The target was arsenate reductase from Rhodobacterales.

Target sequence: MLIYGLKNCDTCRKAMRSLPDAKLIDVRADGVPVDVMGQAFNTFGDALVNKRSTTWRALTESQRAEDTLELLSEHPALMKRPLIACNDKVFLGWNNEIEADIKALS

Starting minibinder: QSLLERVRRRIEASLRARDFRETERLLWIWYGKLMRRRRAGEATPEEERFLEYIHEADERARRLRAAERRAAQ

Predicted starting complex, target first:
Amino acid sequence: MLIYGLKNCDTCRKAMRSLPDAKLIDVRADGVPVDVMGQAFNTFGDALVNKRSTTWRALTESQRAEDTLELLSEHPALMKRPLIACNDKVFLGWNNEIEADIKALS
Amino acid sequence: QSLLERVRRRIEASLRARDFRETERLLWIWYGKLMRRRRAGEATPEEERFLEYIHEADERARRLRAAERRAAQ
Repeated sequence: MLIYGLKNCDTCRKAMRSLPDAKLIDVRADGVPVDVMGQAFNTFGDALVNKRSTTWRALTESQRAEDTLELLSEHPALMKRPLIACNDKVFLGWNNEIEADIKALS
Repeated sequence: QSLLERVRRRIEASLRARDFRETERLLWIWYGKLMRRRRAGEATPEEERFLEYIHEADERARRLRAAERRAAQ
């Protein structure tokens, strides 16, 4: 089980505490595998982009109009976190429902 | 000479330059384009082979990226 996020992300740390067998992949340092990102985009689409971030607010109108995958490759910090890959499924974010779903896969 | 052969050369050039952001960008864009064609039942044999190349190039890029991170420690 892999958690894609940032090491300084509180939500990622919360998920890691609940999932002791999971490993954190820092997306700025190591990136996201192409098949994982493809599955995440197919599942979540534009919902992958954190439009509340200061990074998003710093973009021009032209940059914001780019394709989601291109935008996320240029600005990894825009990806909502955590992105959790488990048993060929992907989950985005962390809440009680996501926690229960992931633990039921064990 | 073909479009996909030109894309392959750009991906390989970015890997040789250790420009992992550019490599990731090219791989994600072309993976998305070809997967849409496969889901539509329109992927050619050349495009199917290129999807295999994309997975192999992604693994090489991630391995090199991780190795550079270790060397920088």

Every structure and outcome described here was computed, and none was measured.

## Mutant 1: R25E

In the starting design, which served as the first baseline, Arg25 on the binder's second helix formed a salt bridge with target Glu70 and rested against Ser73. Modelled with the target, the R25E mutant appeared to be a far weaker binder.

It had no reliable bound pose. Reversing the charge probably turned an attraction to target Glu70 into a repulsion, and Arg25 was kept.

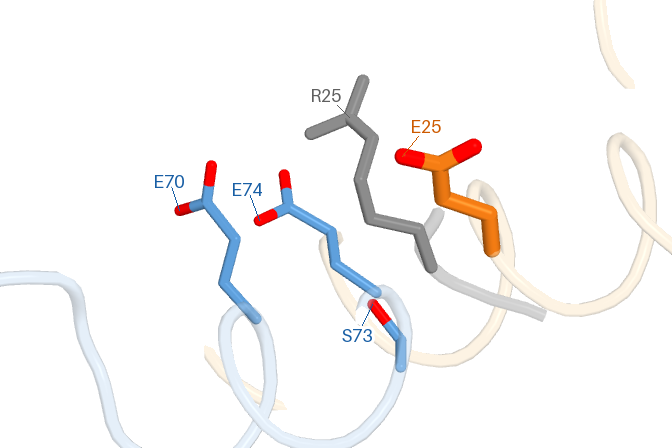
R25E near target Glu70, Ser73 and Glu74, with the old side chain in gray, the new one in orange and target residues in blue. Dashes in these pictures mark polar contacts in a single prediction; the description keeps to bonds found in a majority of the models.

## Mutant 2: Y31W

Binder Tyr31, also on the second helix, lay against target Val34 and Gly38. Predicted binding after Y31W remained comparable.

Tryptophan kept those contacts and reached target Leu69, while binder Arg62 lost its hydrogen bond to the backbone of target Gly31. The site seemed to accept a larger aromatic ring without any net benefit, so the baseline kept tyrosine.

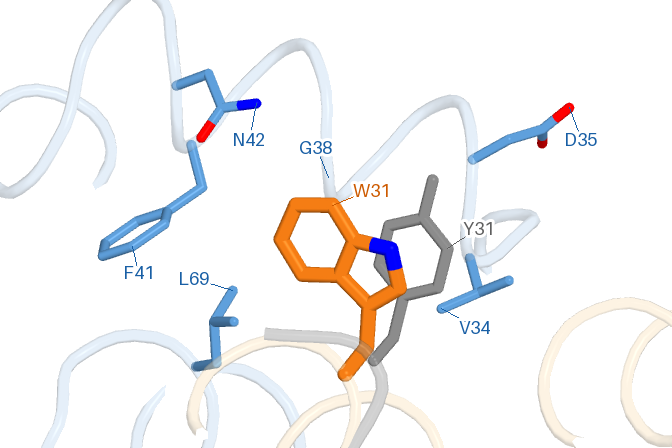
Y31W with target Val34, Gly38, Leu69 and their neighbours.

## Mutant 3: L27Y

Leu27, on the binder's second helix, only grazed target Val34. With L27Y, predicted affinity went sharply down.

The mutant could not be placed on the target with confidence, and the edit was dropped. So faint a contact does not explain the loss, though a bulky, rigid tyrosine may have crowded the interface or the binder's own helices.

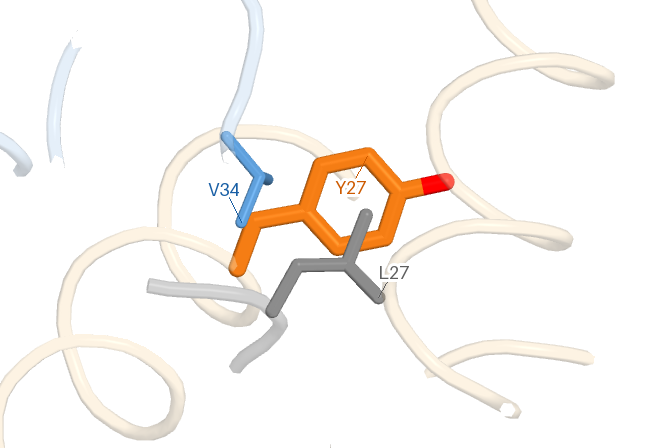
L27Y beside target Val34.

## Mutant 4: R21Y

Arg21, early in the binder's second helix, brushed target Ser73 and Pro76. Relative to the baseline, R21Y greatly weakened the modelled association.

No dependable pose emerged. This edge of the interface may prefer a flexible, positive side chain to an aromatic ring, perhaps because target Glu74 lies nearby. Arginine stayed.

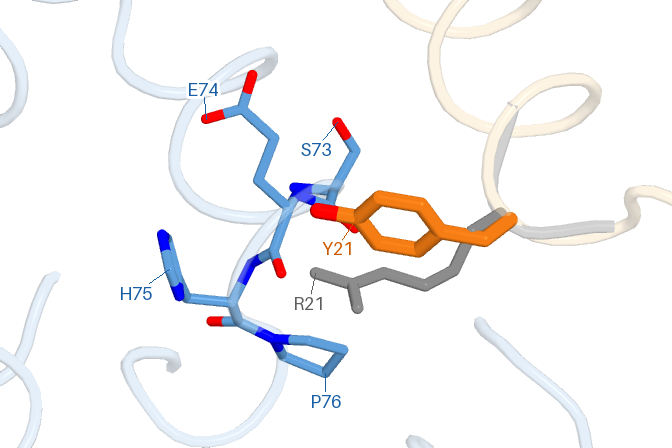
R21Y laid onto the earlier design's pose, with target Ser73, Glu74, His75 and Pro76.

## Mutant 5: R62W

From the binder's third helix, Arg62 hydrogen-bonded to the backbone of target Asp30 and Gly31 and leaned on Pro33. In the modelled complex, the R62W mutant looked like a weaker binder.

Tryptophan lay against target Asp30 and Pro33 without those hydrogen bonds. Binder Tyr31 picked up target Leu69, but binder Arg65 lost its bond to the backbone of target Arg28. A ring was probably a poor substitute for arginine beside this loop's carbonyls, and the edit was set aside.

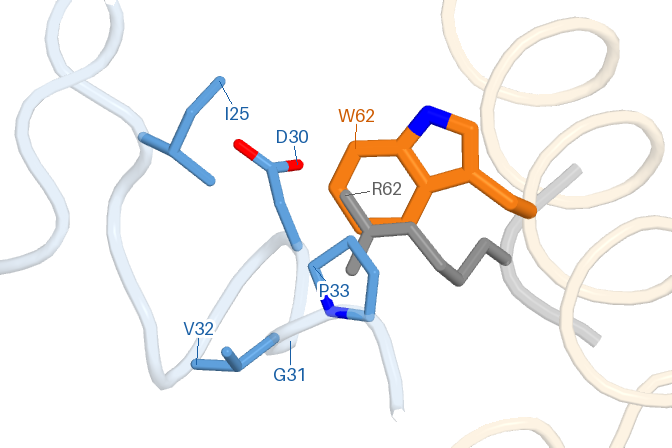
R62W with target Ile25 and the stretch from Asp30 to Pro33.

## Mutant 6: W30E

Trp30 sat on the binder's second helix and made no lasting contact with the target. Computed binding improved after W30E.

Glutamate made no lasting contact either, so the interface offers no direct explanation. Replacing a large hydrophobic ring with a charged, helix-friendly residue may have suited this arginine-rich binder's own fold. W30E became part of the baseline.

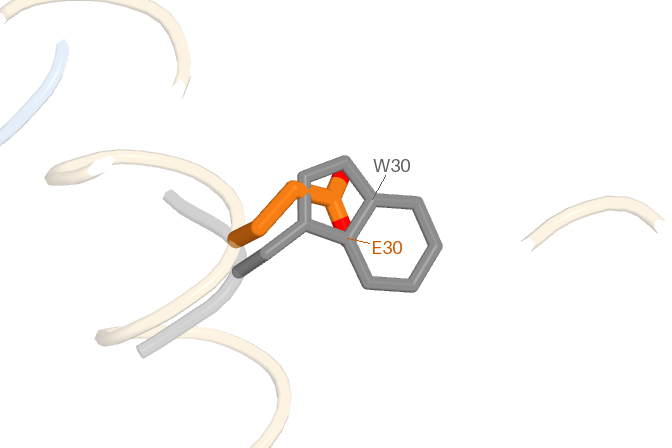
W30E on the binder, with no target residue close enough to draw.

## Mutant 7: R65K

Binder Arg65, on the third helix, hydrogen-bonded to the backbone of target Arg28 and Ala29 and lay against Asp30. For R65K, expected affinity was down by a wide margin.

Lysine merely grazed target Ala29, and binder Arg25 lost touch with target Ser73. Since the charge was unchanged, the likely loss was arginine's guanidinium group, which can span neighbouring carbonyls more readily than lysine's amine. The baseline kept Arg65.

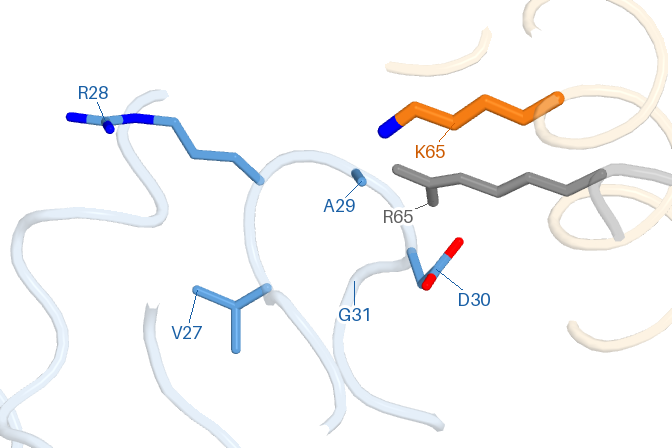
R65K beside the target stretch from Val27 to Gly31.

## Mutant 8: R62N

In the baseline carrying W30E, binder Arg62 simply rested on target Pro33. Against that design, R62N greatly weakened the predicted association.

Asparagine scarcely reached the proline and was discarded. Together with the milder loss for tryptophan, which kept that contact, this suggests that the position needs reach and that polarity alone is not enough.

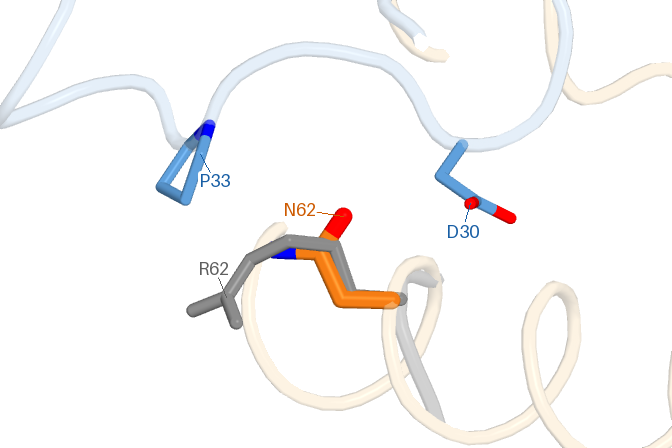
R62N with target Asp30 and Pro33.

## Mutant 9: W28I

Trp28, on the binder's second helix, nestled among target Val32, Met37, Leu72 and Ser73 and hydrogen-bonded to the Val32 backbone. The W28I mutant, modelled on the target, seemed to bind more weakly.

Isoleucine touched only target Leu69 and Ser73, and binder Ile54 came away from target Val34. Though hydrophobic, isoleucine was probably too small to cover the patch, and its side chain cannot donate a hydrogen bond. Tryptophan stayed.

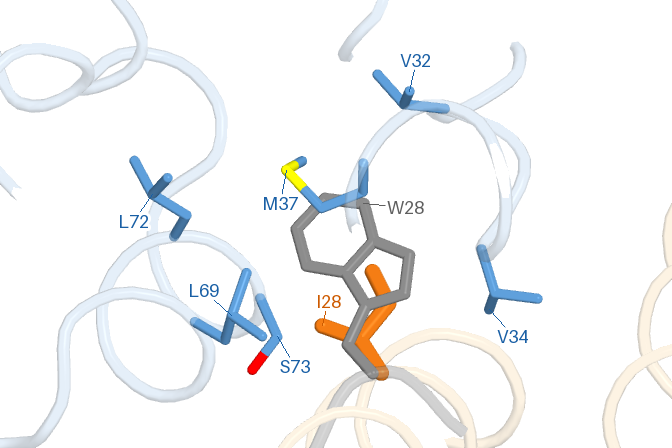
W28I among target Val32, Val34, Met37, Leu69, Leu72 and Ser73.

## Mutant 10: T23S

Binder Thr23, on the second helix, had no persistent partner on the target. After T23S, predicted binding improved.

Serine had no partner either, but binder Arg21 now settled against target Ser73 and Glu74 and hydrogen-bonded to the Glu74 backbone. Removing threonine's branching methyl group may have let this end of the helix sit more comfortably. T23S joined W30E in the baseline.

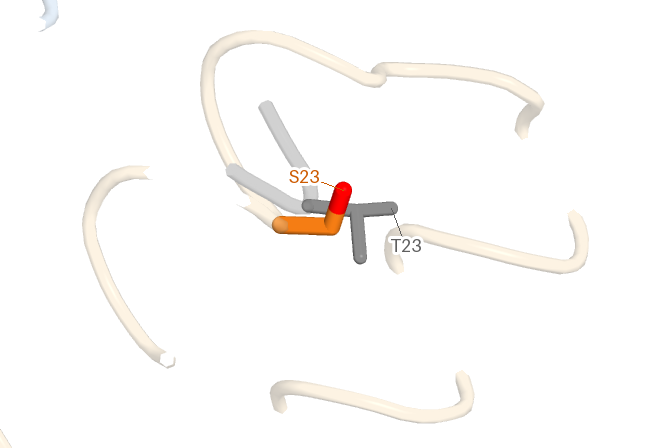
T23S on the binder, with no target residue near enough to show.

## Mutant 11: W28Y

Binder Trp28 now touched target Val32, Val34, Met37, Leu69, Leu72 and Ser73, still bonding to the Val32 backbone. W28Y sent the computed affinity down.

Tyrosine preserved the hydrogen bond but no longer packed against target Val32 or Leu72. Binder Arg21 also lost its contact with target Ser73 and its bond to the Glu74 backbone. A donor on a smaller ring apparently could not replace the broad indole, so the edit was dropped.

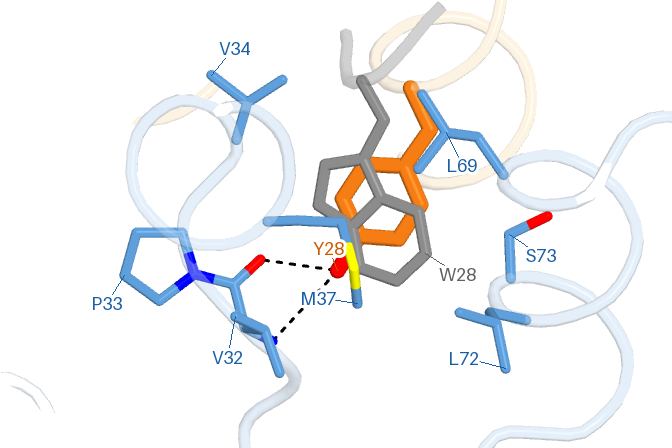
W28Y with the target patch that includes Val32, Met37, Leu69 and Leu72.

## Mutant 12: I29W

Ile29, on the binder's second helix, rested against target Glu70. Compared with the baseline, I29W left the modelled association much weaker.

Tryptophan found no stable contact. Binder Arg21 and Arg25 both lost target Ser73, and Arg21 gave up its bond to the backbone of target Glu74. The ring was probably too bulky for this spot and disturbed its neighbours. Ile29 was retained.

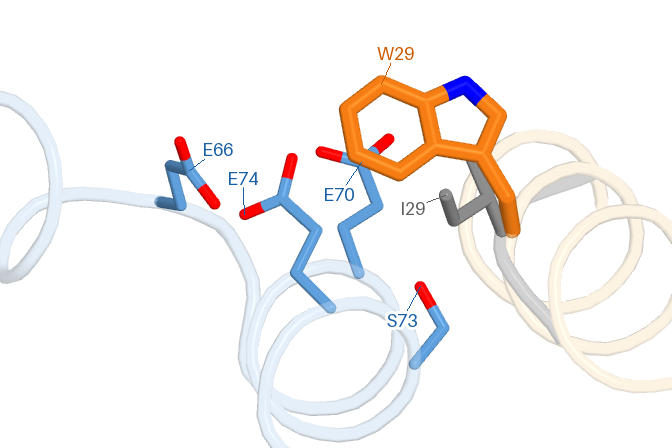
I29W with target Glu66, Glu70, Ser73 and Glu74, the old binder laid onto the new pose.

## Mutant 13: W28S

Binder Trp28 still covered the target's hydrophobic patch around Met37 and bonded to the backbone of target Val32. Modelled in complex, the W28S mutant appeared to be a far weaker binder.

It yielded no trustworthy pose and was discarded. Serine presumably left the patch bare, which would explain why it cost more than isoleucine or tyrosine, each of which preserved some packing.

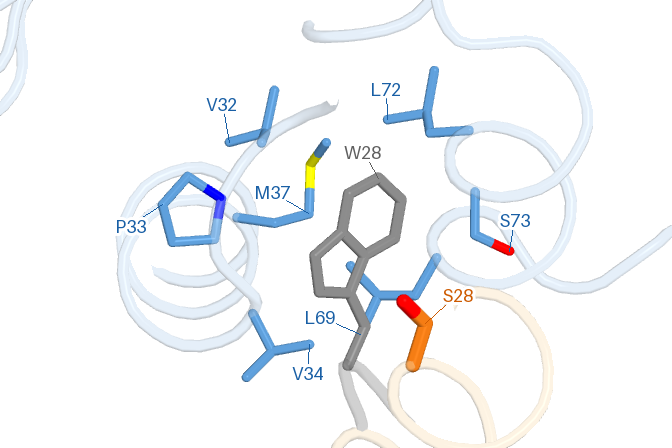
W28S with target Val32, Val34, Met37, Leu72 and nearby residues.

## Mutant 14: G32D

Gly32, within the binder's second helix, made no consistent contact with the target. Predicted binding after G32D improved greatly.

Aspartate reached target Phe41 and Leu69. These are unusual partners for a charged residue, so the gain may reflect a short side chain filling a gap, along with a steadier helix once the flexible glycine was gone. G32D was carried forward with W30E and T23S.

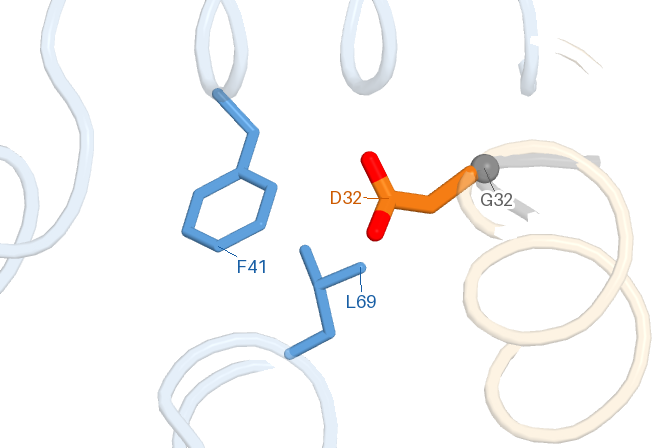
G32D beside target Phe41 and Leu69.

## Mutant 15: E24Y

Binder Glu24, on the second helix, hydrogen-bonded to the backbone of target Val32. With E24Y, expected affinity dropped steeply.

Tyrosine only skimmed target Asp30 and Gly31, and binder Arg21 slipped off target Ser73. The carboxylate probably accepted a bond from an exposed backbone amide in a geometry that the ring could not match. Glutamate stayed.

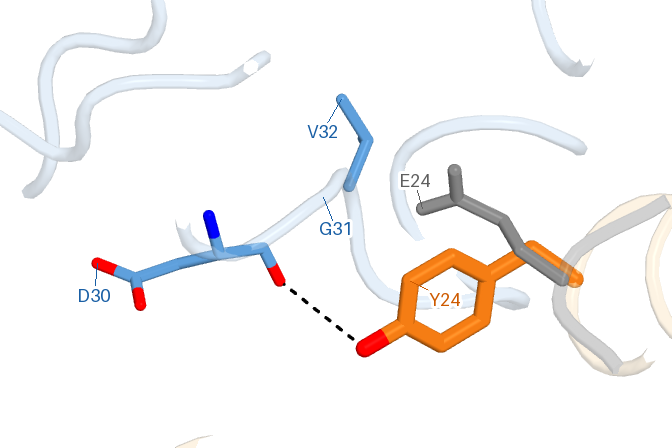
E24Y next to target Asp30, Gly31 and Val32.

## Mutant 16: R65F

Binder Arg65 continued to bond to the backbone of target Arg28 and Ala29 while touching Asp30. Relative to the baseline, R65F weakened the computed association.

Phenylalanine held no lasting contact, and binder Arg21 lost target Ser73. As with lysine, the missing backbone bonds were the likely cause, although the contacts do not explain why phenylalanine cost less. The edit was not kept.

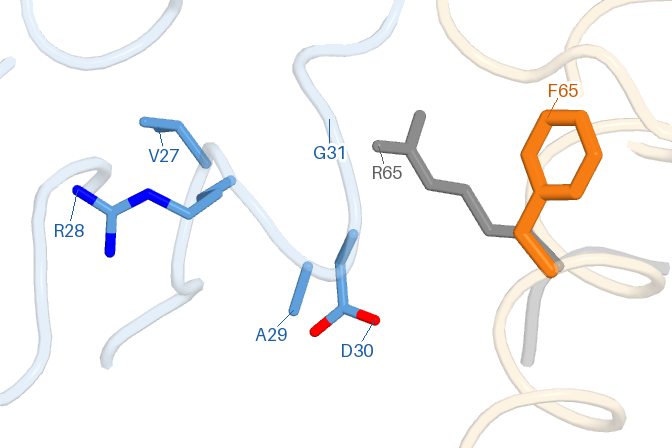
R65F with target Val27, Arg28, Ala29, Asp30 and Gly31.

## Mutant 17: R21K

In this baseline, binder Arg21 lay against target Ser73 and Glu74. The modelled R21K mutant seemed to bind about equally well.

Lysine kept those contacts and added a hydrogen bond to the backbone of target Glu74, while binder Arg69 lost touch with target Ala29. Given the earlier result with tyrosine, a long, positive side chain seemed to be what mattered here. With nothing clearly gained, arginine stayed.

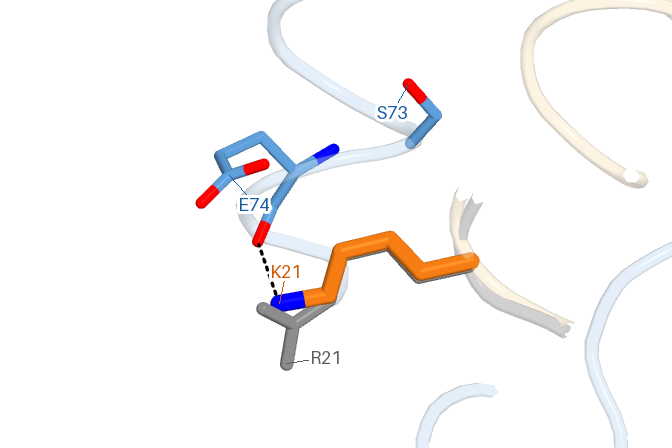
R21K beside target Ser73 and Glu74.

## Mutant 18: D32Q

Binder Asp32 sat against target Phe41 and Leu69. Predicted binding deteriorated severely after D32Q.

No convincing pose was found, and aspartate was retained. Glutamine favors helices, so helix stability alone is unlikely to explain aspartate's advantage over glycine. Its short length, its charge or both probably mattered.

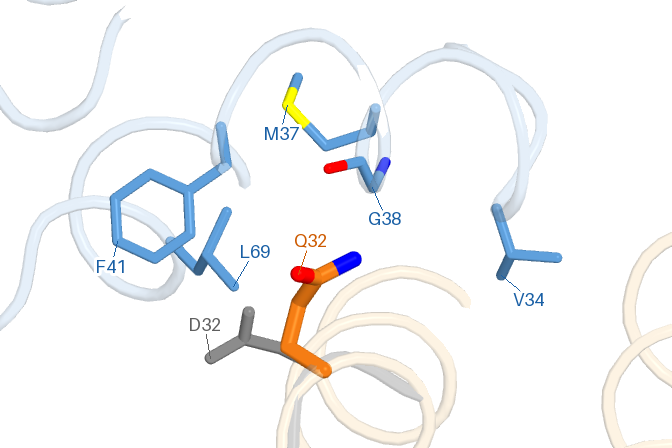
D32Q laid onto the earlier design's pose, with target Val34, Met37, Gly38, Phe41 and Leu69.

## Mutant 19: D58I

Asp58, on the binder's third helix, touched target Pro33 and Val34 and hydrogen-bonded to the Val34 backbone. For D58I, computed affinity was sharply down.

The mutant had no reliable placement and was dropped. Target Val34 begins a helix, where backbone amides lack their usual partners, and aspartate probably capped that end. Isoleucine's side chain cannot accept such a bond.

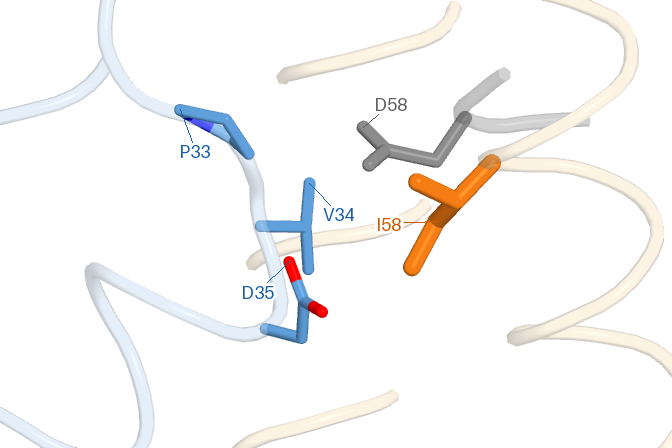
D58I with target Pro33, Val34 and Asp35.

## The best design

The best design combined T23S/W30E/G32D. It had a confidently modelled interface and was predicted to bind far better than the starting minibinder.

Final sequence: QSLLERVRRRIEASLRARDFRESERLLWIEYDKLMRRRRAGEATPEEERFLEYIHEADERARRLRAAERRAAQ

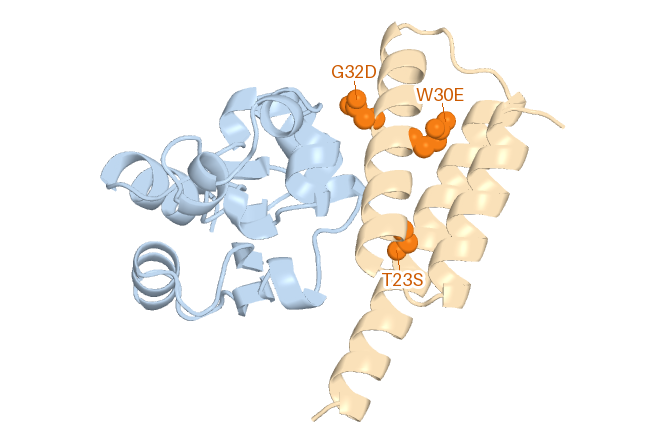
The whole final complex, with the target in pale blue, the binder in pale orange and the T23S/W30E/G32D side chains as orange spheres.

## What this target wants

The predictions favor tryptophan at binder position 28, covering target Val32, Val34, Met37, Leu69 and Leu72 while bonding to the Val32 backbone. Every smaller replacement tried fared worse. Around it, they favor a compact Ile29 against target Glu70, tyrosine or tryptophan at binder position 31, and a short Asp32 against target Phe41 and Leu69.

Much of the polar recognition involved the target's backbone. The models favor binder Glu24 and Asp58 as acceptors for target Val32 and Val34, and binder Arg65 as a donor to target Arg28 and Ala29, a role that even lysine could not fill. Arginine was also preferred at binder positions 25 and 62, while position 21 took arginine or lysine. In the final model, binder Arg39, Ile54 and Arg69 engaged target Asn42, Val34 and Asp30 respectively, but these positions were never varied.

Away from the contacts, the predictions favor Ser23 and Glu30 in the binder, probably through indirect effects. They argue against reversing the charge at binder position 25, shortening 62 to asparagine, lengthening 32 to glutamine or making 58 hydrophobic, and against the aromatic rings tried at 21, 24, 27, 29, 62 and 65.